Designing a minibinder against a Deinococcus N-acetyltransferase

The target is a RimJ/RimL family protein N-acetyltransferase from Deinococcus. Its binding site is largely helical, with nonpolar side chains bordered by polar and charged ones.

Target sequence: MTLNPTHLPVPTELVTPRFALRRQQLTDNAVDYDAVMDSQGDLRIWSDSTWPEDTFTLKENAQDLAMHIGEHDRDEAYGFSIFSADQGQFLGSLYVNQVAPFIDNYRTDSQTAERLKQVDARVEYWLRRGVDRAFEMEFLRAVQAWMVEAWWFQRVAFGSRRGMHEQRGRYEAAGMTELAQLIAKEGERRFHFHT

Starting binder, 89 residues: MKIRKIAKEVIENSESLTDEEKEKLKELLENENVLKNLLMIADEADSDEEVEKYGGLLFESAGIDLGDKHIDFLQEIREKYKEWKKKNK

Modelled complex:
């Protein structure tokens, strides 16, 4: 399955006075890994998993980046590294992902599946520990505009997991509402779509 | 960093790299992120297949095309790094 069935030009960057996004590259591995390991608690909430474990390695991070780069090359998903505007500091990652294959991993009733048909892509991102709240809101609003202005999607939804209460507050402050929520087949995991 | 010195030595002694390739590679070794990835490849790769995979992505990210030569280049660096590490443990 593909995000780009008509082979349109994929946006390669978003540049603002405060930050820049560009495609993930393996040369990002070391600064990406440092940010991941500096943000362990927040990322375990973001992923709703044990990742990153205390034993997570630079090589394992390279494996993750290589996977994302491959998905990007095949239009299966798109991964971007986030940098400060001067590009001296790595700030996090943003992913543009498919919806349909993702929801197959959850319990999904027909009403929820119908609501999610209007969503062409799901956007998820994390920002490293230490980024201030004003920056977080400015980043979100810029990405919202970018998804509308630079991409071919009619509608995108922003994703969040079970413990991401502050992030959902930010989505709502940016004018979004919750469209749907997915419930794990087992356990307590949930995934929320805001648009 | 010891990995930078080893890599420079491999570049200088290479009979298969062109002068242009040698110059590009020497410039690349001044990039700290490249050196950290090169160290990861030299010290942590578990197979020749991993060296080829991560080496390929590293040079692609850096915009350098060595063709098939990148495999031999990285393996020589890996071997020399492991020899140095044994002597210094």
């Amino acid at each position: 399955m593909t995000l780009n069935p008509t082979h349109l030009p994929v946006p390669t960057e978003l540049v603002t006075p405060r930050f820049a996004l560009r495609r993930q590259q393996l040369t990002d591995n070391a600064v990406d890994y440092d940010a991941v390991m500096d943000s362990q608690g927040d990322l375990r909430i973001w992923s709703d998993s044990t990742w990153p474990e205390d034993t997570f390695t630079l090589k394992e991070n390279a494996q993750d980046l290589a996977m994302h780069i491959g998905e990007h090359d095949r239009d299966e998903a798109y991964g971007f590294s986030i940098f400060s505007a001067d590009q001296g500091q790595f700030l996090g990652s943003l992913y543009v992902n498919q919806v349909a294959p993702f929801i197959d991993n959850y319990r999904t009733d027909s009403q929820t599946a119908e609501r999610l048909k209007q969503v062409d892509a799901r956007v998820e991102y994390w920002l490293r520990r230490g980024v201030d709240r004003a920056f977080e809101m400015e980043f979100l609003r810029a990405v919202q505009a970018w998804m509308v202005e630079a991409w071919w999607f009619q509608r995108v939804a922003f994703g969040s997991r079970r413990g991401m209460h502050e992030q959902r507050g930010r989505y709502e402050a940016a004018g979004m509402t919750e469209l749907a929520q997915l419930i794990a087949k087992e356990g307590e995991r949930r995934f929320h779509f805001h648009t | 960093m010891k990995i930078r010195k080893i890599a420079k030595e491999v570049i200088e002694n290479s009979e298969s790299l062109t002068d242009e390739e040698k110059e590009k590679l020497k410039e690349l070794l001044e990039n700290e992120n490249v050196l950290k990835n090169l160290l990861m490849i030299a010290d942590e790769a578990d197979s020749d297949e991993e060296v080829e995979k991560y080496g390929g992505l590293l040079f692609e990210s850096a915009g350098i095309d060595l063709g098939d030569k990148h495999i031999d280049f990285l393996q020589e660096i890996r071997e020399k790094y492991k020899e140095w590490k044994k002597k210094n443990k």

Binder helix 3 sets Lys36 against target Ala30 and Met40 against Lys59 and Ala62, while Asn37 hydrogen bonds to Asn29 and the Leu26 backbone. From helix 4, Leu57 rests on target Leu26 and Ala66, and Ser61 hydrogen bonds to the Leu26 backbone. Binder Glu44, Asp46 and Glu50 gather around target Lys59.

All structures and binding changes here are computed, not measured. Each design mutates the parent sequence, the best so far.

Under Asn33→Asp, predicted affinity for the target holds roughly steady. Either side chain on helix 3 only grazes target Thr27, Ala30 and Val31, so the new charge probably has little to act on. The parent sequence stands.

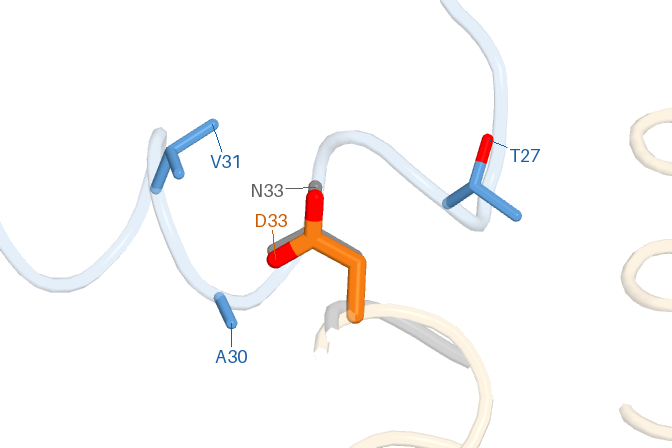
Asn33→Asp near target Thr27, Ala30 and Val31, with the old side chain gray, the new one orange and target residues blue. Throughout, dashed lines are the polar contacts of just the one model drawn; a bond that most other predictions lack is treated as absent in the text.

The variant with Asn37→Asp and Leu39→Glu gains predicted affinity and becomes the parent sequence. Asp37 gives up the asparagine's hydrogen bonds to target Asn29 and Leu26 and simply lies against Leu26. Position 39, also on helix 3, makes no lasting contact before or after. These contacts do not explain the gain, and neither mutation can be credited alone.

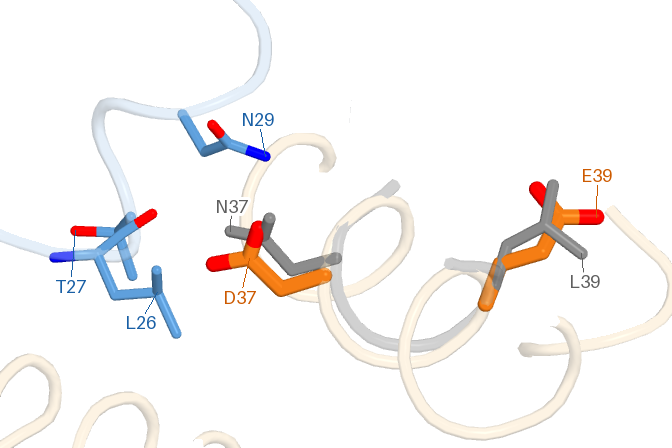
Asn37→Asp and Leu39→Glu, with target Leu26, Thr27 and Asn29.

Introduced into the parent sequence, Leu58→Phe produces a large loss in predicted binding and is dropped. The leucine on helix 4 only brushes target Leu26 and Thr27, yet the variant cannot be placed reliably on the target. The larger, rigid ring may not fit here.

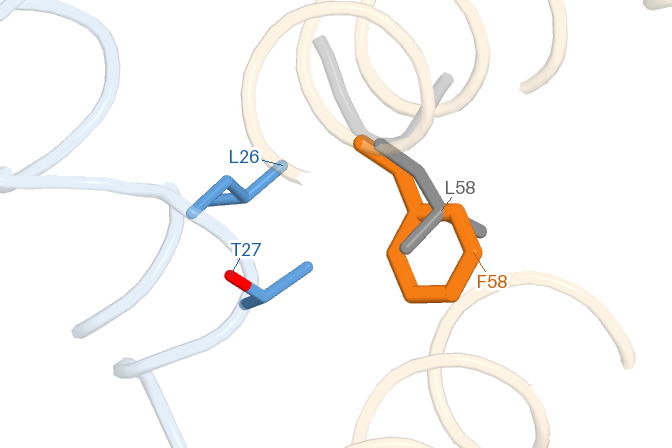
Leu58→Phe beside target Leu26 and Thr27.

As for Asn33→Met with Lys36→Ile, the binder ends up binding worse in the model, and both are discarded. Met33 stays peripheral and Ile36 still meets target Ala30, but binder Tyr54 loses its contact with Ala62. The added nonpolar surface finds no new partner and may shift the binder.

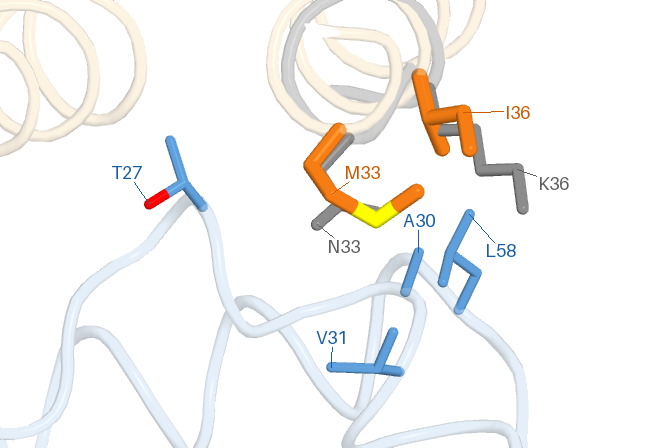
Asn33→Met and Lys36→Ile, with target Thr27, Ala30, Val31 and Leu58.

Once Glu60→Arg is in place, the binder is predicted to bind more tightly, giving a new parent sequence. The glutamate on helix 4 sat near target Asp73, acid against acid. Arginine turns that repulsion into a salt bridge, which appears to outweigh its own proximity to the positive target Arg23.

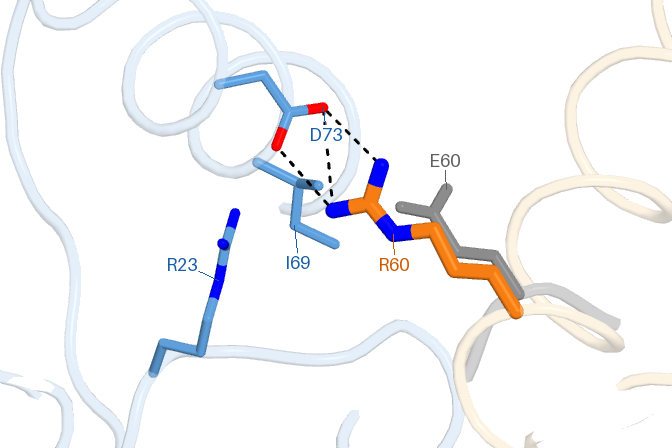
Glu60→Arg with target Arg23, Ile69 and Asp73.

Compared with the parent sequence, the Lys36→Tyr and Lys53→Arg variant ranks far lower for predicted binding and is set aside. Tyr36 keeps the contact with target Ala30, and Arg53 on helix 4 skims Met67 as well as Ala66. Binder Tyr54 again leaves Ala62, suggesting a disturbed fit, though either mutation could be responsible.

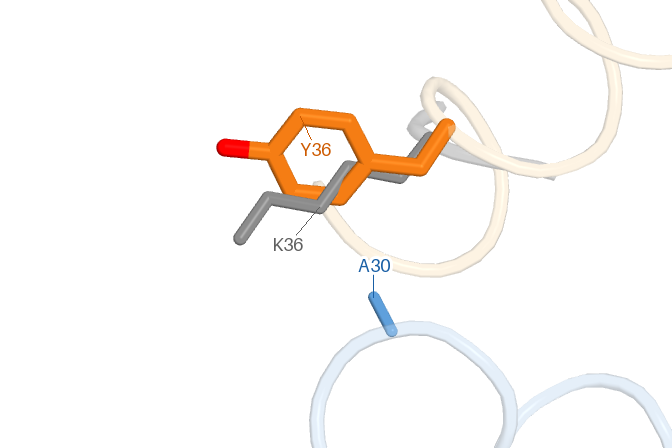
Lys36→Tyr beside target Ala30.

Under Lys36→Phe, predicted affinity goes down sharply, and the lysine stays. Where Lys36 lay against target Ala30, the ring leaves the complex without a dependable arrangement. With the isoleucine and tyrosine designs, this suggests that the position suits a flexible, charged side chain better than a bulky hydrophobic one.

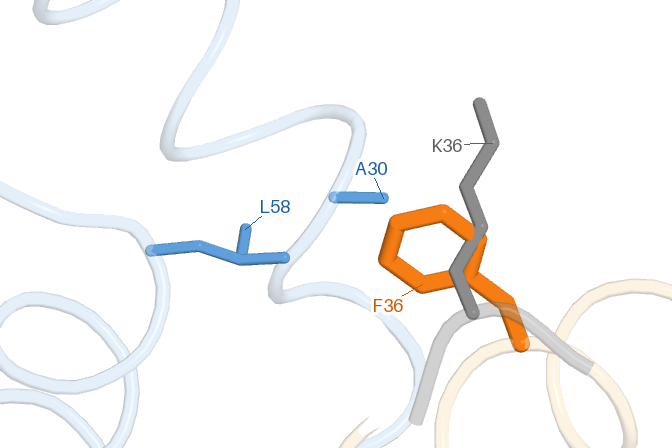
Lys36→Phe with target Ala30 and Leu58.

The variant with Asp46→Trp and Leu57→Val loses much of its predicted affinity and is not kept. Its placement is uncertain, so new contacts cannot be read. Tryptophan cannot form the salt bridge from the binder's loop to target Lys59, and valine has less reach toward Leu26 and Ala66. Either could matter.

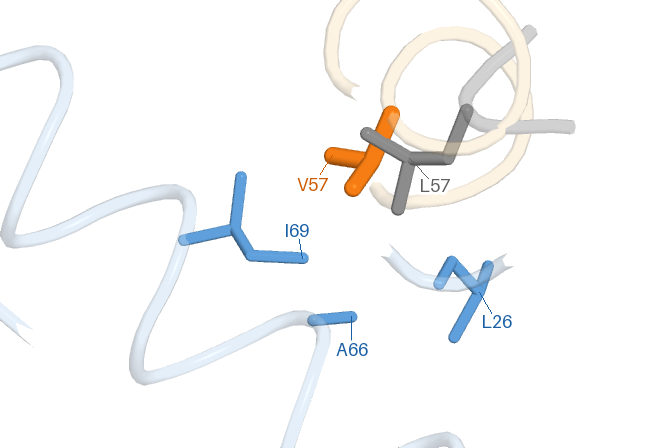
Leu57→Val with target Leu26, Ala66 and Ile69.

Introduced together, Tyr54→His and Arg60→Gln produce a steep loss in predicted binding, leaving the parent sequence unchanged. No trustworthy complex emerges. Histidine offers a smaller, more polar ring to target Leu26 and Ala62, while glutamine lacks the charge that paired with Asp73. Their effects cannot be separated.

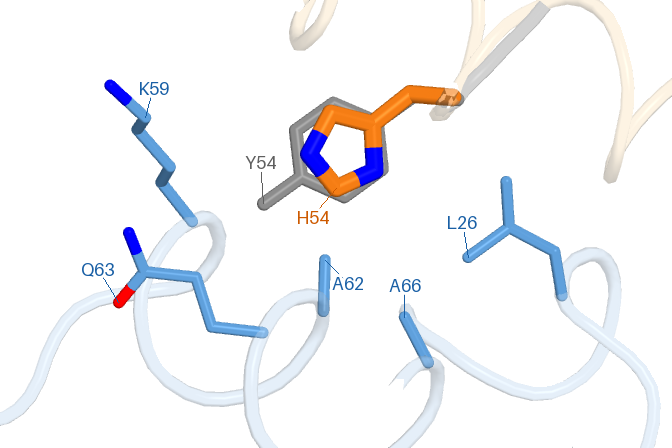
Tyr54→His laid onto the earlier design's pose, with target Leu26, Lys59, Ala62, Gln63 and Ala66.

As for Asp46→Leu with Leu57→His, the binder is expected to bind far worse, and neither is retained. Again no bound arrangement is convincing. The design removes an acid from target Lys59 and assigns a polar ring to the nonpolar Leu26 and Ala66. Both designs that alter these positions change them together, so their individual importance remains open.

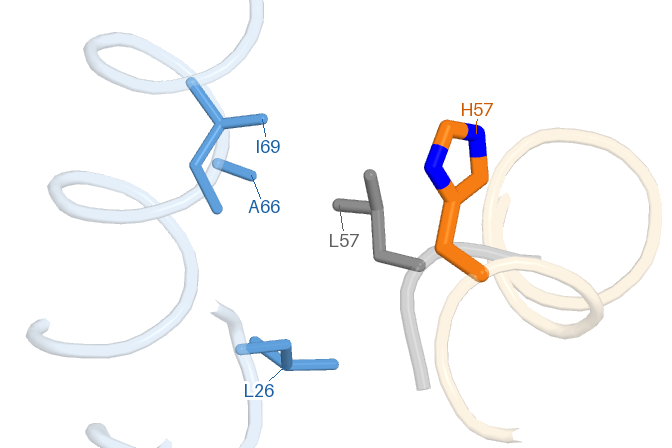
Leu57→His laid onto the earlier design's pose, with target Leu26, Ala66 and Ile69.

With Leu58→Phe and Gln75→Leu in place, the binder is predicted to bind much more loosely, and the pair is dropped. Phe58 presses against target Thr27, while position 75 on helix 5 stays clear of the target. Binder Asp37 moves from Leu26 to hydrogen bond with Asn29 and the Ala30 backbone, and Tyr54 loses Ala62. The new bonds apparently do not make up for the rearrangement.

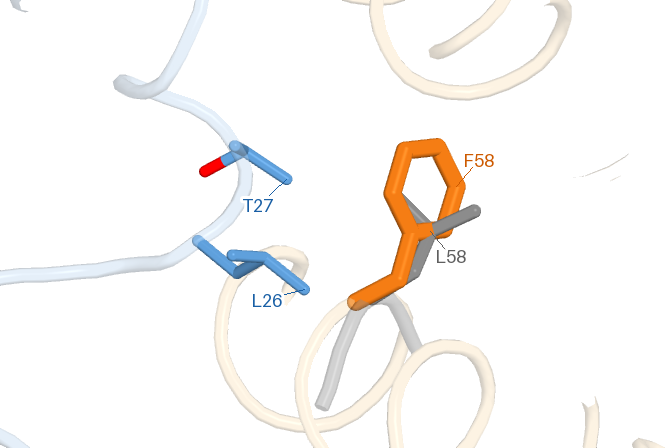
Leu58→Phe with target Leu26 and Thr27.

Against the parent sequence, the Tyr54→Phe and Lys82→Arg variant ranks higher for predicted binding and replaces it. Phe54 preserves the contacts with target Leu26 and Ala62 and adds Gln63. Position 82 on helix 5 has no persistent contact with either side chain. Removing a hydroxyl plausibly seats the ring better on this mostly nonpolar patch, but no design isolates that mutation.

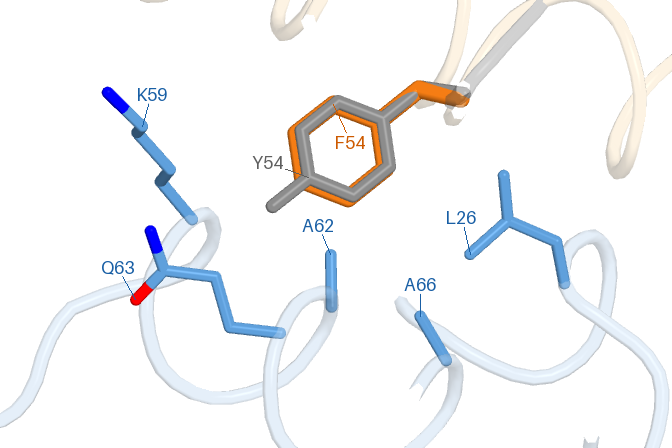
Tyr54→Phe among target Leu26, Lys59, Ala62, Gln63 and Ala66.

Under Ser61→Met, predicted affinity falls steeply, so the serine stays. Methionine still touches target Thr27 and reaches Gln25, but the hydrogen bond to the Leu26 backbone is gone. Elsewhere, binder Asn33 settles against Thr27 and Leu57 against Ile69. The extra contacts seem a poor exchange for a small, well-placed hydroxyl.

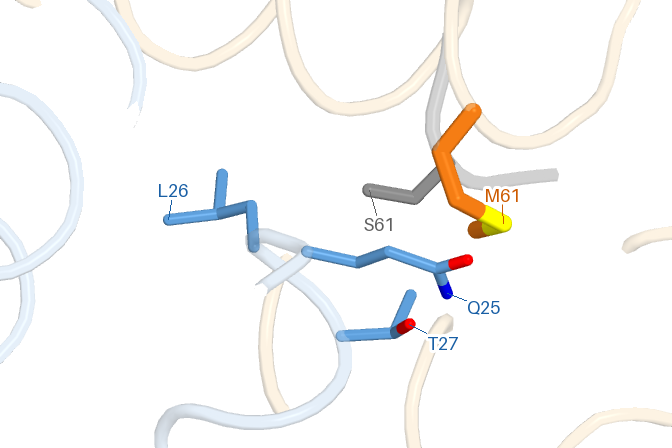
Ser61→Met with target Gln25, Leu26 and Thr27.

The variant with Glu50→Arg and Lys53→Gln suffers a large drop in predicted affinity and is discarded. Arg50 on helix 4 lies against target Gln63, and the salt bridge to Lys59 disappears. Gln53 only grazes Ala66, and binder Met40 loses a contact with target Leu58. Reversing the charge near Lys59 is the likelier cause, though it is not tested alone.

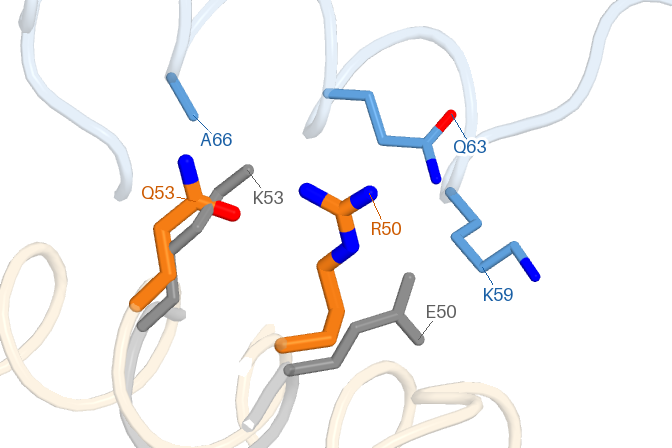
Glu50→Arg and Lys53→Gln, with target Lys59, Gln63 and Ala66.

Introduced into the parent sequence, Leu58→Phe and Phe73→Leu produce a large loss in predicted binding and are not carried forward. Phe58 again meets target Thr27, while binder position 73 on helix 5 stays off the interface. Binder Asn33 and Val34 gain contacts with Val31 and Thr27, respectively, and Asp37 again trades Leu26 for Asn29. The recurring shift suggests that the ring displaces helix 3.

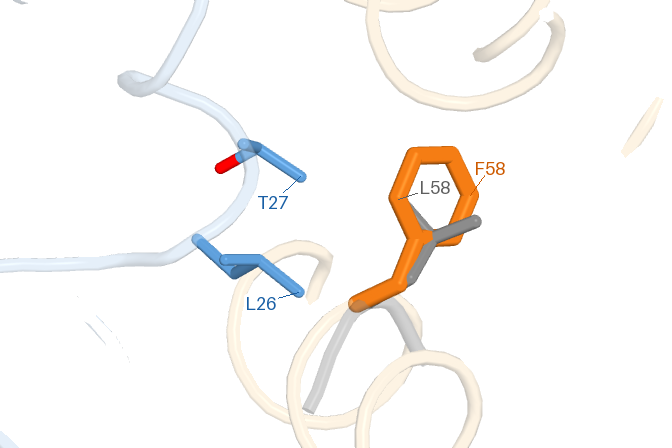
Leu58→Phe next to target Leu26 and Thr27.

As for Asp37→Leu with Arg60→Lys, the binder is predicted to bind about as well as before, so the parent sequence remains. Leu37 touches target Thr27 as well as Leu26, and binder Val34 and Ser61 pick up Thr27 and Gln25, respectively. Lys60 keeps the salt bridge to Asp73, still near Arg23. Unless the mutations offset each other, position 37 need not be acidic and either base serves at 60.

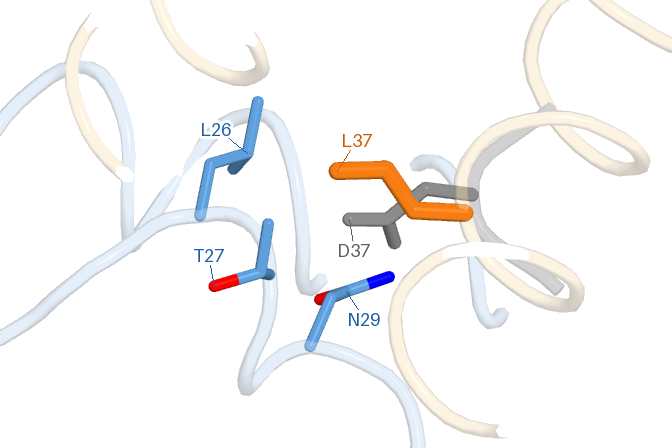
Asp37→Leu with target Leu26, Thr27 and Asn29.

Once Asn31→Asp is made, the binder is expected to bind essentially as before, and the mutation is not kept. Neither side chain in this loop engages the target steadily, which fits the lack of effect.

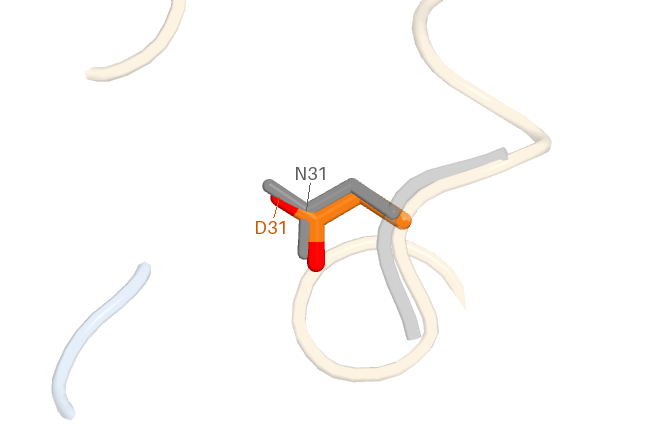
Asn31→Asp, with no target residue close enough to draw.

The best design carries Asn37→Asp, Leu39→Glu, Tyr54→Phe, Glu60→Arg and Lys82→Arg. Its predicted binding is far better than that of the starting binder, and its interface is modelled with confidence.

Final binder: MKIRKIAKEVIENSESLTDEEKEKLKELLENENVLKDLEMIADEADSDEEVEKFGGLLFRSAGIDLGDKHIDFLQEIREKYREWKKKNK

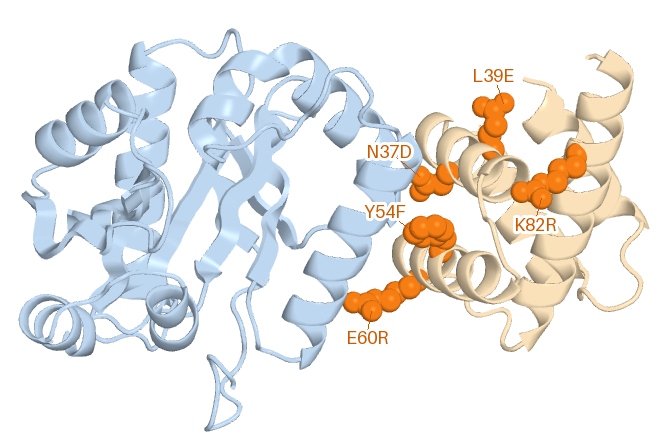
The final complex, with the target pale blue, the binder pale orange and side chains that differ from the start as orange spheres.

The predictions favor a binder that covers the target's nonpolar Leu26, Ala62 and Ala66 with Met40, Phe54 and Leu57, and matches the charges on either side. Target Lys59 is best served by the salt bridges of binder Asp46 and Glu50, alongside a backbone hydrogen bond from Glu44. Target Asp73 calls for arginine or lysine at binder position 60. A small serine at 61 bonds to the Leu26 backbone, while lysine at 36 and leucine at 58 suit the edges.

The clearest things to avoid are phenylalanine at 36 or 58, methionine at 61 and an acid at 60. Paired mutations also argue, less directly, against histidine at 54 or 57, valine at 57 and removing acids near target Lys59. In these models, complementary charge and an undisturbed fit appear to matter more than added contacts.